# Editing a nanobody against a PqqD family protein

The target is a PqqD family protein from the TACK group.

Target sequence: MESGEVPGPRWNEVYRKKGVEVGVDKGDFIIAVDEERAYALAPAVYYVWSMCDGETSIGKIVENIAQNIEEEIDINTLYNAVVDIIDKLVEVSLLEKVS

Starting nanobody, numbered sequentially along the chain: EVQLVESGGGLVQPGGSLRLSCAASGFTFSSHNMYWVRQAPGKGLEWVATIKSDGSEKYYVDSVKGRFTISRDNAKKSLYLQMNSLRAEDTAVYYCAREIPLVDSPFGYIADIEYRGQGTLVTVSS

Structure prediction before any mutation:
Amino acid sequence: MESGEVPGPRWNEVYRKKGVEVGVDKGDFIIAVDEERAYALAPAVYYVWSMCDGETSIGKIVENIAQNIEEEIDINTLYNAVVDIIDKLVEVSLLEKVS
Amino acid sequence: EVQLVESGGGLVQPGGSLRLSCAASGFTFSSHNMYWVRQAPGKGLEWVATIKSDGSEKYYVDSVKGRFTISRDNAKKSLYLQMNSLRAEDTAVYYCAREIPLVDSPFGYIADIEYRGQGTLVTVSS
Repeated sequence: MESGEVPGPRWNEVYRKKGVEVGVDKGDFIIAVDEERAYALAPAVYYVWSMCDGETSIGKIVENIAQNIEEEIDINTLYNAVVDIIDKLVEVSLLEKVS
Repeated sequence: EVQLVESGGGLVQPGGSLRLSCAASGFTFSSHNMYWVRQAPGKGLEWVATIKSDGSEKYYVDSVKGRFTISRDNAKKSLYLQMNSLRAEDTAVYYCAREIPLVDSPFGYIADIEYRGQGTLVTVSS
């Protein structure tokens, strides 16, 4: 894959986080969607959620994660993992698509 | 049908103690991590404590550490919160909740924190 190419068609999509942080349970982050729904997120999931500020693209999130991990990871694998996390977070109303 | 029924709340003076109970039914209680969460009047939801399914690990929000103890009795399908040295800021409706895993992937874990009871009101007032 050339540096000018992207792993997939959703590379430039932008999402905005929803919900309120209500606690940290020794490694899991507790986020409330509303008065009836709350979720525990492992640190990597929380990191993705926290980076979704309505301006930061999936691609930027993937690049940030790749820069900060010690082990070598295939960028396409990471892209697909981030997309899957984002889709689940949208399903549970913790993210909304901006663009 | 899953039911979580909280009890044991009441009016107590600062420095006092209360023991909350949660009776669980409709699911395999011993297979789920459990939580206490609370909601003060006019405020958002706050996580209070977590206990693992086998009781092996317990975690607390900083504001209650050393004062509250979460426990469970899997044979009785019951969850408890012993609250000591109560303060005015502990005033809230307390709910018990169960953890339901939604995603367990190589990249991460997401779980639903399901609370469905009416809760039990704790009022700490001089």

All structures and binding effects here are computed predictions, not experimental findings.

## Y109L

Is Y109L affinity-enhancing, affinity-reducing or neutral?

Prediction: Strongly affinity-reducing. In the starting design, our first incumbent, CDR3's Tyr109 shares a backbone hydrogen bond with target Ala42. Leucine could make that bond too, yet the candidate cannot be placed reliably, suggesting the tyrosine side chain matters.

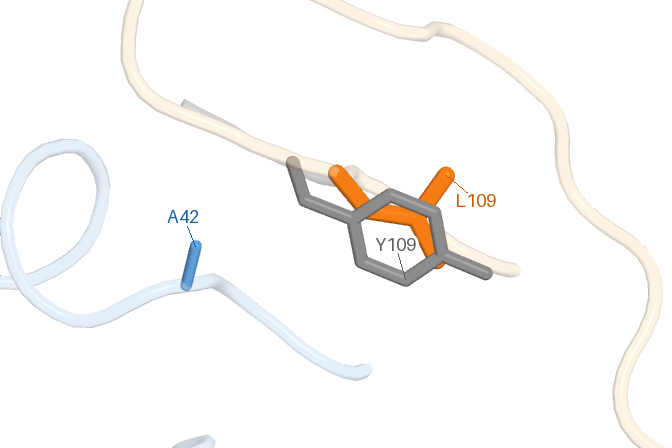
Y109L beside target Ala42, with the old side chain gray, the new one orange and target residues blue. Dashes in these pictures mark polar contacts in a single prediction; the discussion ignores those that don't recur across predictions.

## Y35W

Is Y35W a gain or a loss for binding?

Prediction: Seemingly a loss. Tyr35 in CDR1 only grazes target Asp25 and Ala40. With tryptophan the binding position becomes uncertain, perhaps because the larger ring lacks room.

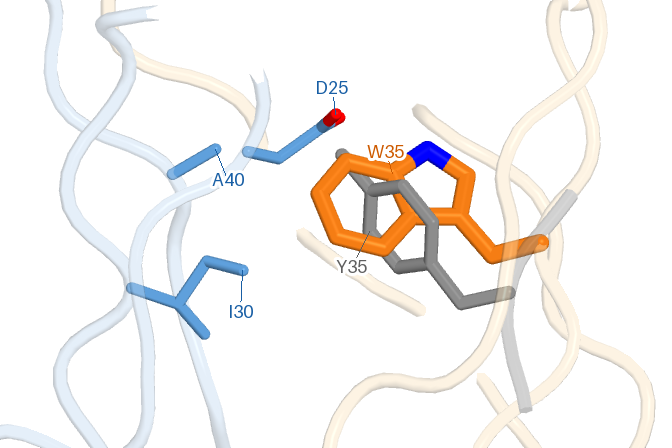
Y35W near target Asp25, Ile30 and Ala40.

## D112F and I113F

Do D112F and I113F together leave binding intact?

Prediction: No, they impair it severely. In CDR3, Asp112 rests against target Tyr39, while Ile113 contacts target Ile30 and Ala38 through Ala40. The candidate has no dependable fit. Two rings may crowd this strand, but neither can be blamed individually.

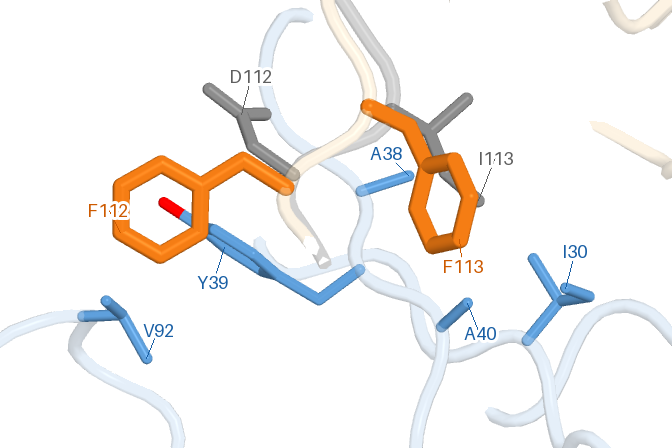
D112F and I113F laid onto the incumbent's pose, near target Ile30, Ala38 and Tyr39.

## G108P

Does G108P hold the target more firmly than the incumbent?

Prediction: No, far less firmly. CDR3's Gly108 just brushes target Val45, and proline leaves the complex poorly defined. The loop may need a backbone shape that glycine allows and proline forbids.

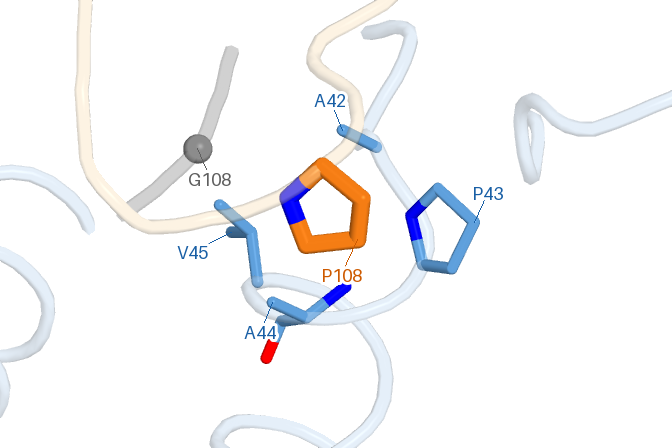
G108P laid onto the incumbent's pose, beside target Ala42 through Val45.

## Y115E

How does Y115E fare against the incumbent?

Prediction: It fares worse. CDR3's Tyr115 hydrogen-bonds to the backbone of target Glu35 and Glu36. With glutamate no clear binding mode emerges, plausibly because these acidic neighbours repel it.

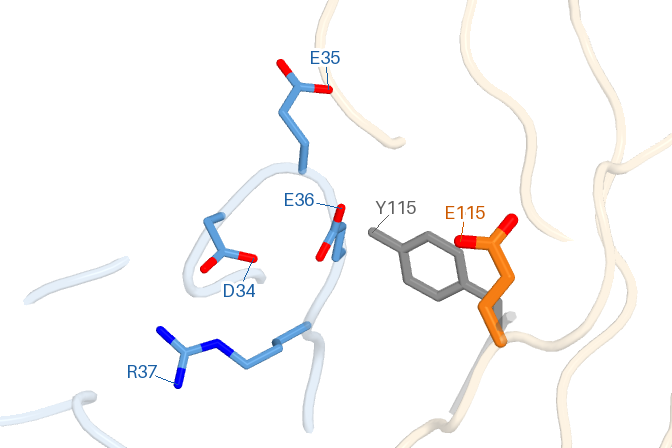
Y115E beside target Asp34 through Arg37.

## F107Y

Does F107Y enhance affinity, reduce it or neither?

Prediction: Affinity-neutral. Either ring at this CDR3 position lies against target Ala81, so the hydroxyl seems to add little. Phenylalanine stays.

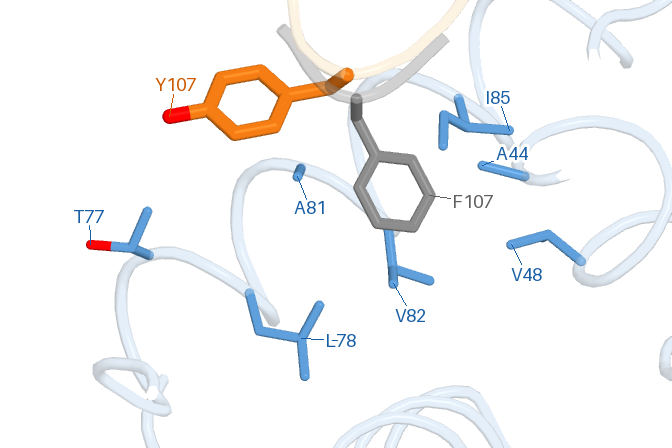
F107Y near target Thr77, Ala81 and Ile85.

## T50N

Would T50N be a gain or a loss?

Prediction: Seemingly a wash. CDR2's Thr50 hydrogen-bonds to target Asp25, whereas asparagine makes no lasting contact. That bond appears dispensable, though the incumbent keeps threonine.

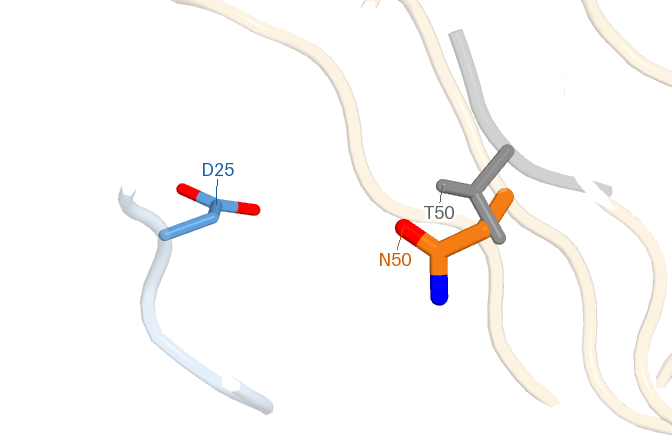
T50N beside target Asp25.

## K52E

Does K52E leave binding intact?

Prediction: Yes, and it improves it. Neither lysine nor glutamate at this CDR2 position touches the target consistently, so contacts do not explain why reversing the charge helps. K52E joins the incumbent.

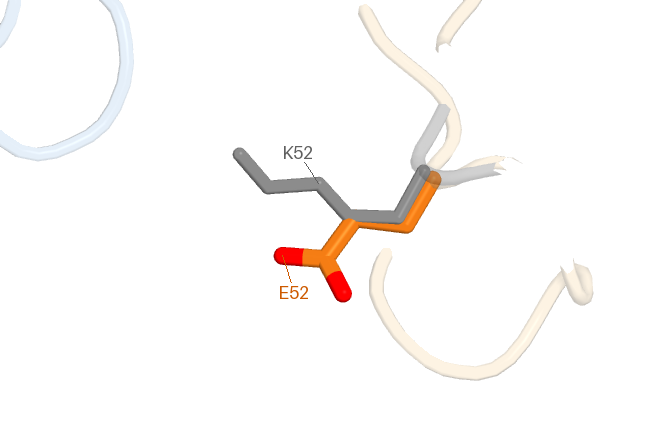
K52E, with no target residue close enough to draw.

## D104Y and D112L

Is the target held more firmly with D104Y and D112L?

Prediction: No, far less firmly. In CDR3, Asp104 has no stable target contact and Asp112 leans on target Tyr39. Replacing both charges with greasier side chains leaves the docking uncertain, and either edit could be responsible.

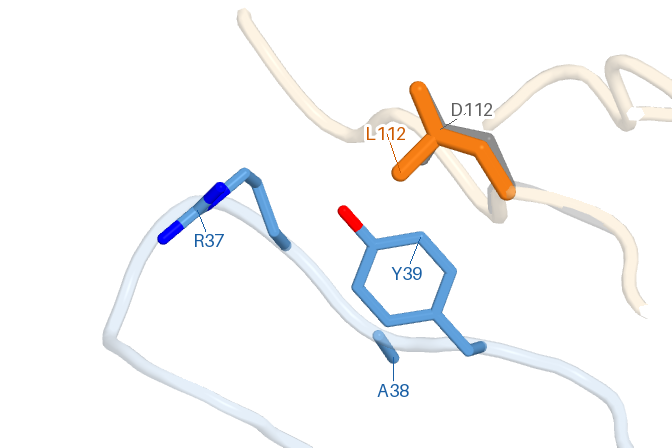
D112L beside target Arg37, Ala38 and Tyr39.

## A111N and I113V

How does a candidate with A111N and I113V fare?

Prediction: It fares better. Both CDR3 positions keep their backbone hydrogen bonds, 111 to target Ala40 and 113 to target Ala38. Binder Tyr109 gains a hydrogen bond to target Asp28, although binder Glu99 now sits near that like charge. The loop may settle more favorably, but the credit cannot be divided. Both edits carry forward.

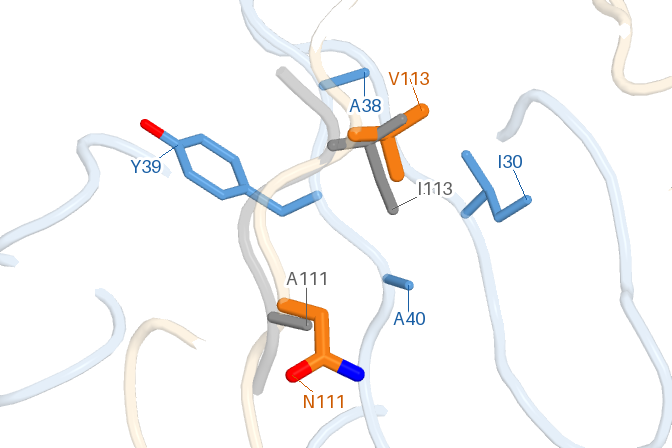
A111N and I113V near target Ile30 and Ala38 through Ala40.

## N111T

Is N111T affinity-enhancing, affinity-reducing or neutral?

Prediction: Strongly affinity-reducing. Threonine keeps the backbone bond to target Ala40, and binder Phe107 even gains contacts with target Ala44, Leu78 and Ile85. The contacts do not explain the drop, though branching next to the backbone may suit this position poorly.

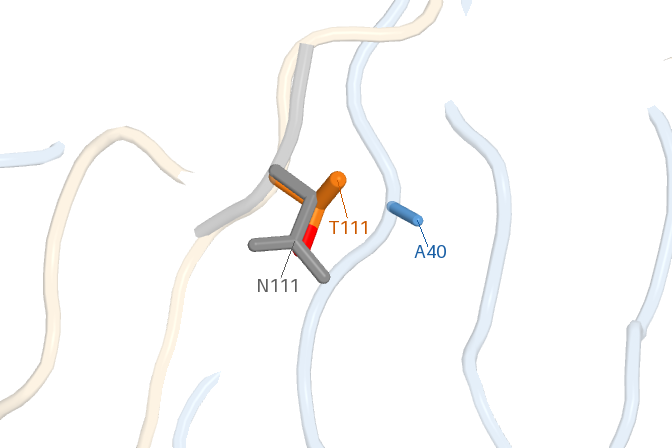
N111T beside target Ala40.

## V113L

Is V113L a gain or a loss?

Prediction: Seemingly a loss. Leucine keeps valine's contacts and also reaches target Ile30, but the binder's framework Leu45 parts from target Val22. A longer side chain may shift how the nanobody sits.

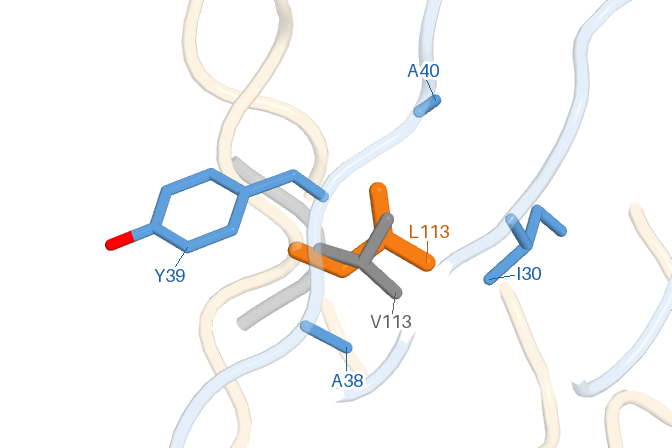
V113L near target Ile30 and Ala38 through Ala40.

## Y115K

Does binding stay intact with Y115K?

Prediction: Yes, and it improves. Lysine preserves tyrosine's hydrogen bond to the backbone of target Glu35 and adds a salt bridge to target Glu36. Framework residues Gln39 and Leu45 also engage Glu35, although Leu45 leaves target Val22 and binder Val113 leaves target Ala40. Charge complementarity would explain both this gain and the earlier loss with glutamate. Lys115 joins the incumbent.

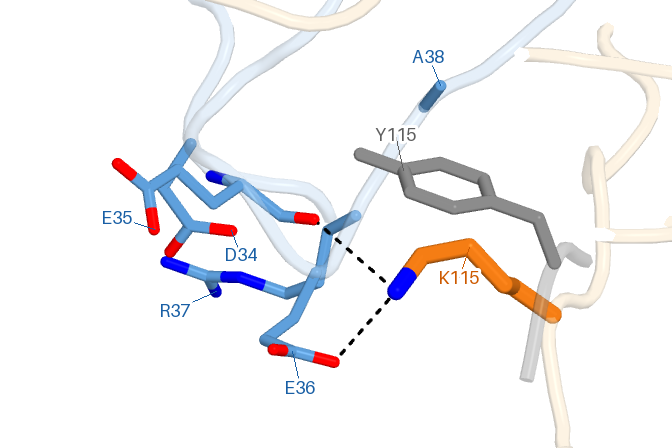
Y115K beside target Asp34 through Ala38.

## D112E

Does D112E hold the target more firmly?

Prediction: No, about as firmly. Either acid rests against target Tyr39, so the extra length seems tolerated. Binder Glu99 no longer sits close to target Asp28, without evident benefit. Asp112 stays.

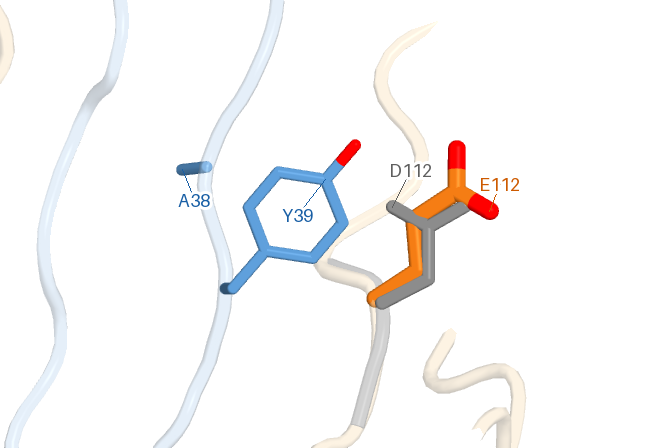
D112E beside target Ala38 and Tyr39.

## I110Y

How does I110Y compare with the incumbent?

Prediction: It fares far worse. CDR3's Ile110 nestles among target Tyr39, Leu41, Val45, Lys88 and Leu89. Tyrosine yields no trustworthy complex, and is probably too large or polar for this mostly hydrophobic pocket.

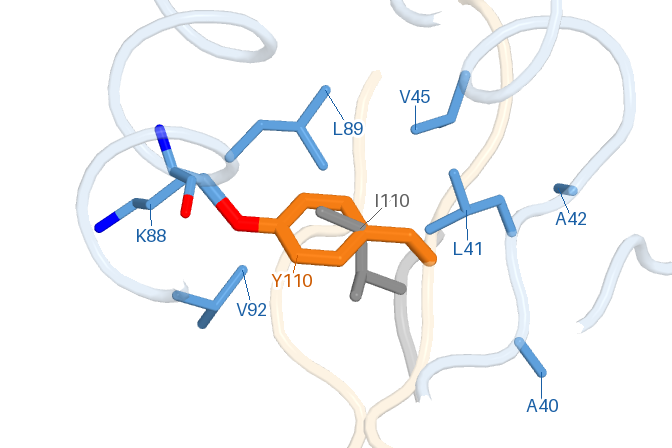
I110Y among target Leu41, Val45, Lys88 and Leu89.

## F107Y and K115N

Together, do F107Y and K115N enhance affinity, reduce it or neither?

Prediction: Affinity-reducing. The binder's ring at 107 stays on target Ala81 while trading target Thr77 for Ile85. Binder Asn115 loses lysine's hydrogen bond and salt bridge, the likelier cost, though this pair alone cannot establish that.

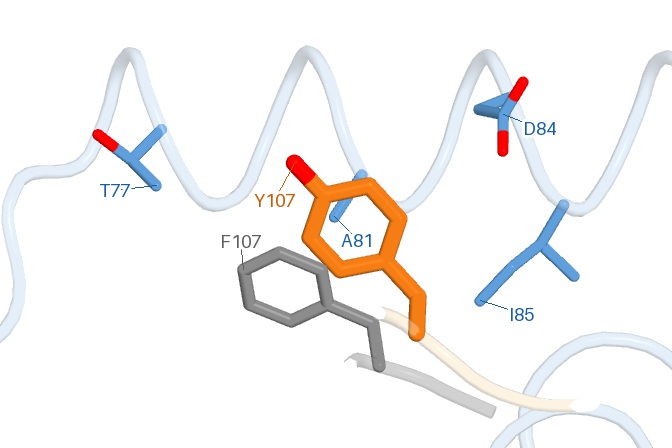
F107Y near target Thr77, Ala81, Asp84 and Ile85.

## K115N

Is K115N alone a gain or a loss?

Prediction: Seemingly a large loss. Short, neutral asparagine only skims target Glu36, giving up that salt bridge and the bond to target Glu35's backbone. The milder drop alongside F107Y hints that tyrosine compensates somewhat, despite being neutral earlier.

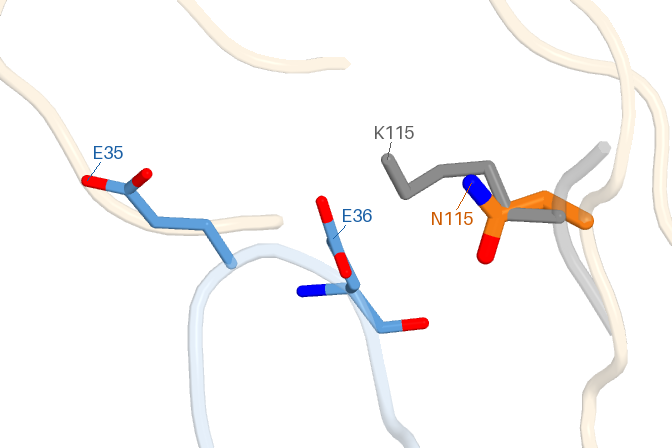
K115N beside target Glu35 and Glu36.

## Y109V

Does Y109V leave binding intact?

Prediction: No, it impairs it severely. Valine retains the backbone bond to target Ala42 but loses tyrosine's packing against target Asp28 and Ala42, and its hydrogen bond to Asp28. As with leucine, an aliphatic side chain seems a poor substitute for the hydroxyl-bearing ring.

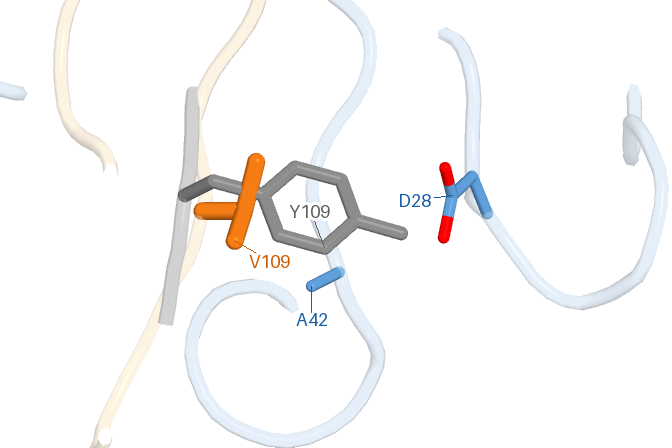
Y109V beside target Asp28 and Ala42.

## The final design: K52E, A111N, I113V and Y115K

The best design carries these four edits. It is predicted to bind far better than the start, with a confidently modelled interface.

Final sequence: EVQLVESGGGLVQPGGSLRLSCAASGFTFSSHNMYWVRQAPGKGLEWVATIESDGSEKYYVDSVKGRFTISRDNAKKSLYLQMNSLRAEDTAVYYCAREIPLVDSPFGYINDVEKRGQGTLVTVSS

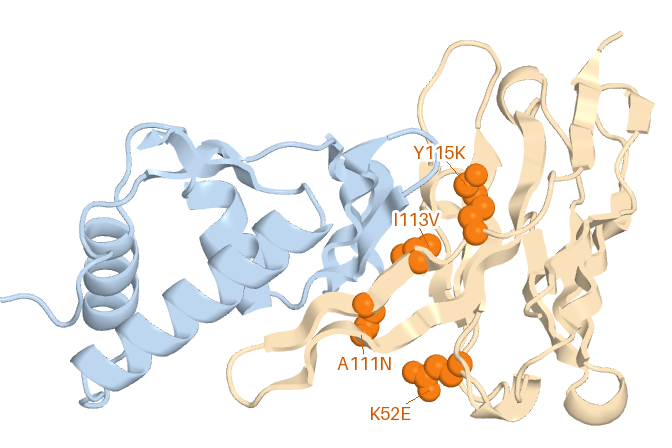
The final complex, with the target pale blue, the binder pale orange and the edited side chains as orange spheres.

## What this target wants

The predictions favor a CDR3 that runs along the target's strand, with binder positions 109, 111 and 113 making backbone hydrogen bonds to target Ala42, Ala40 and Ala38. Those bonds can survive a damaging edit, so side chains matter too: tyrosine at 109, isoleucine at 110 for the hydrophobic pocket, and Asn111 paired with compact Val113. Framework Trp47, never edited, adds a backbone bond to target Val22.

They also favor lysine at binder position 115, facing the target's acidic Glu35 and Glu36, and glutamate at 52, for reasons the contacts leave open. Either acid serves at 112, and phenylalanine or tyrosine at 107.

In the binder, the predictions argue against larger rings at 35, tyrosine at 110, proline at 108, leucine or valine at 109, threonine at 111, leucine at 113, and acidic or short neutral residues at 115. Hydrophobic replacements at 112 also deserve caution, though they are tested only alongside other edits.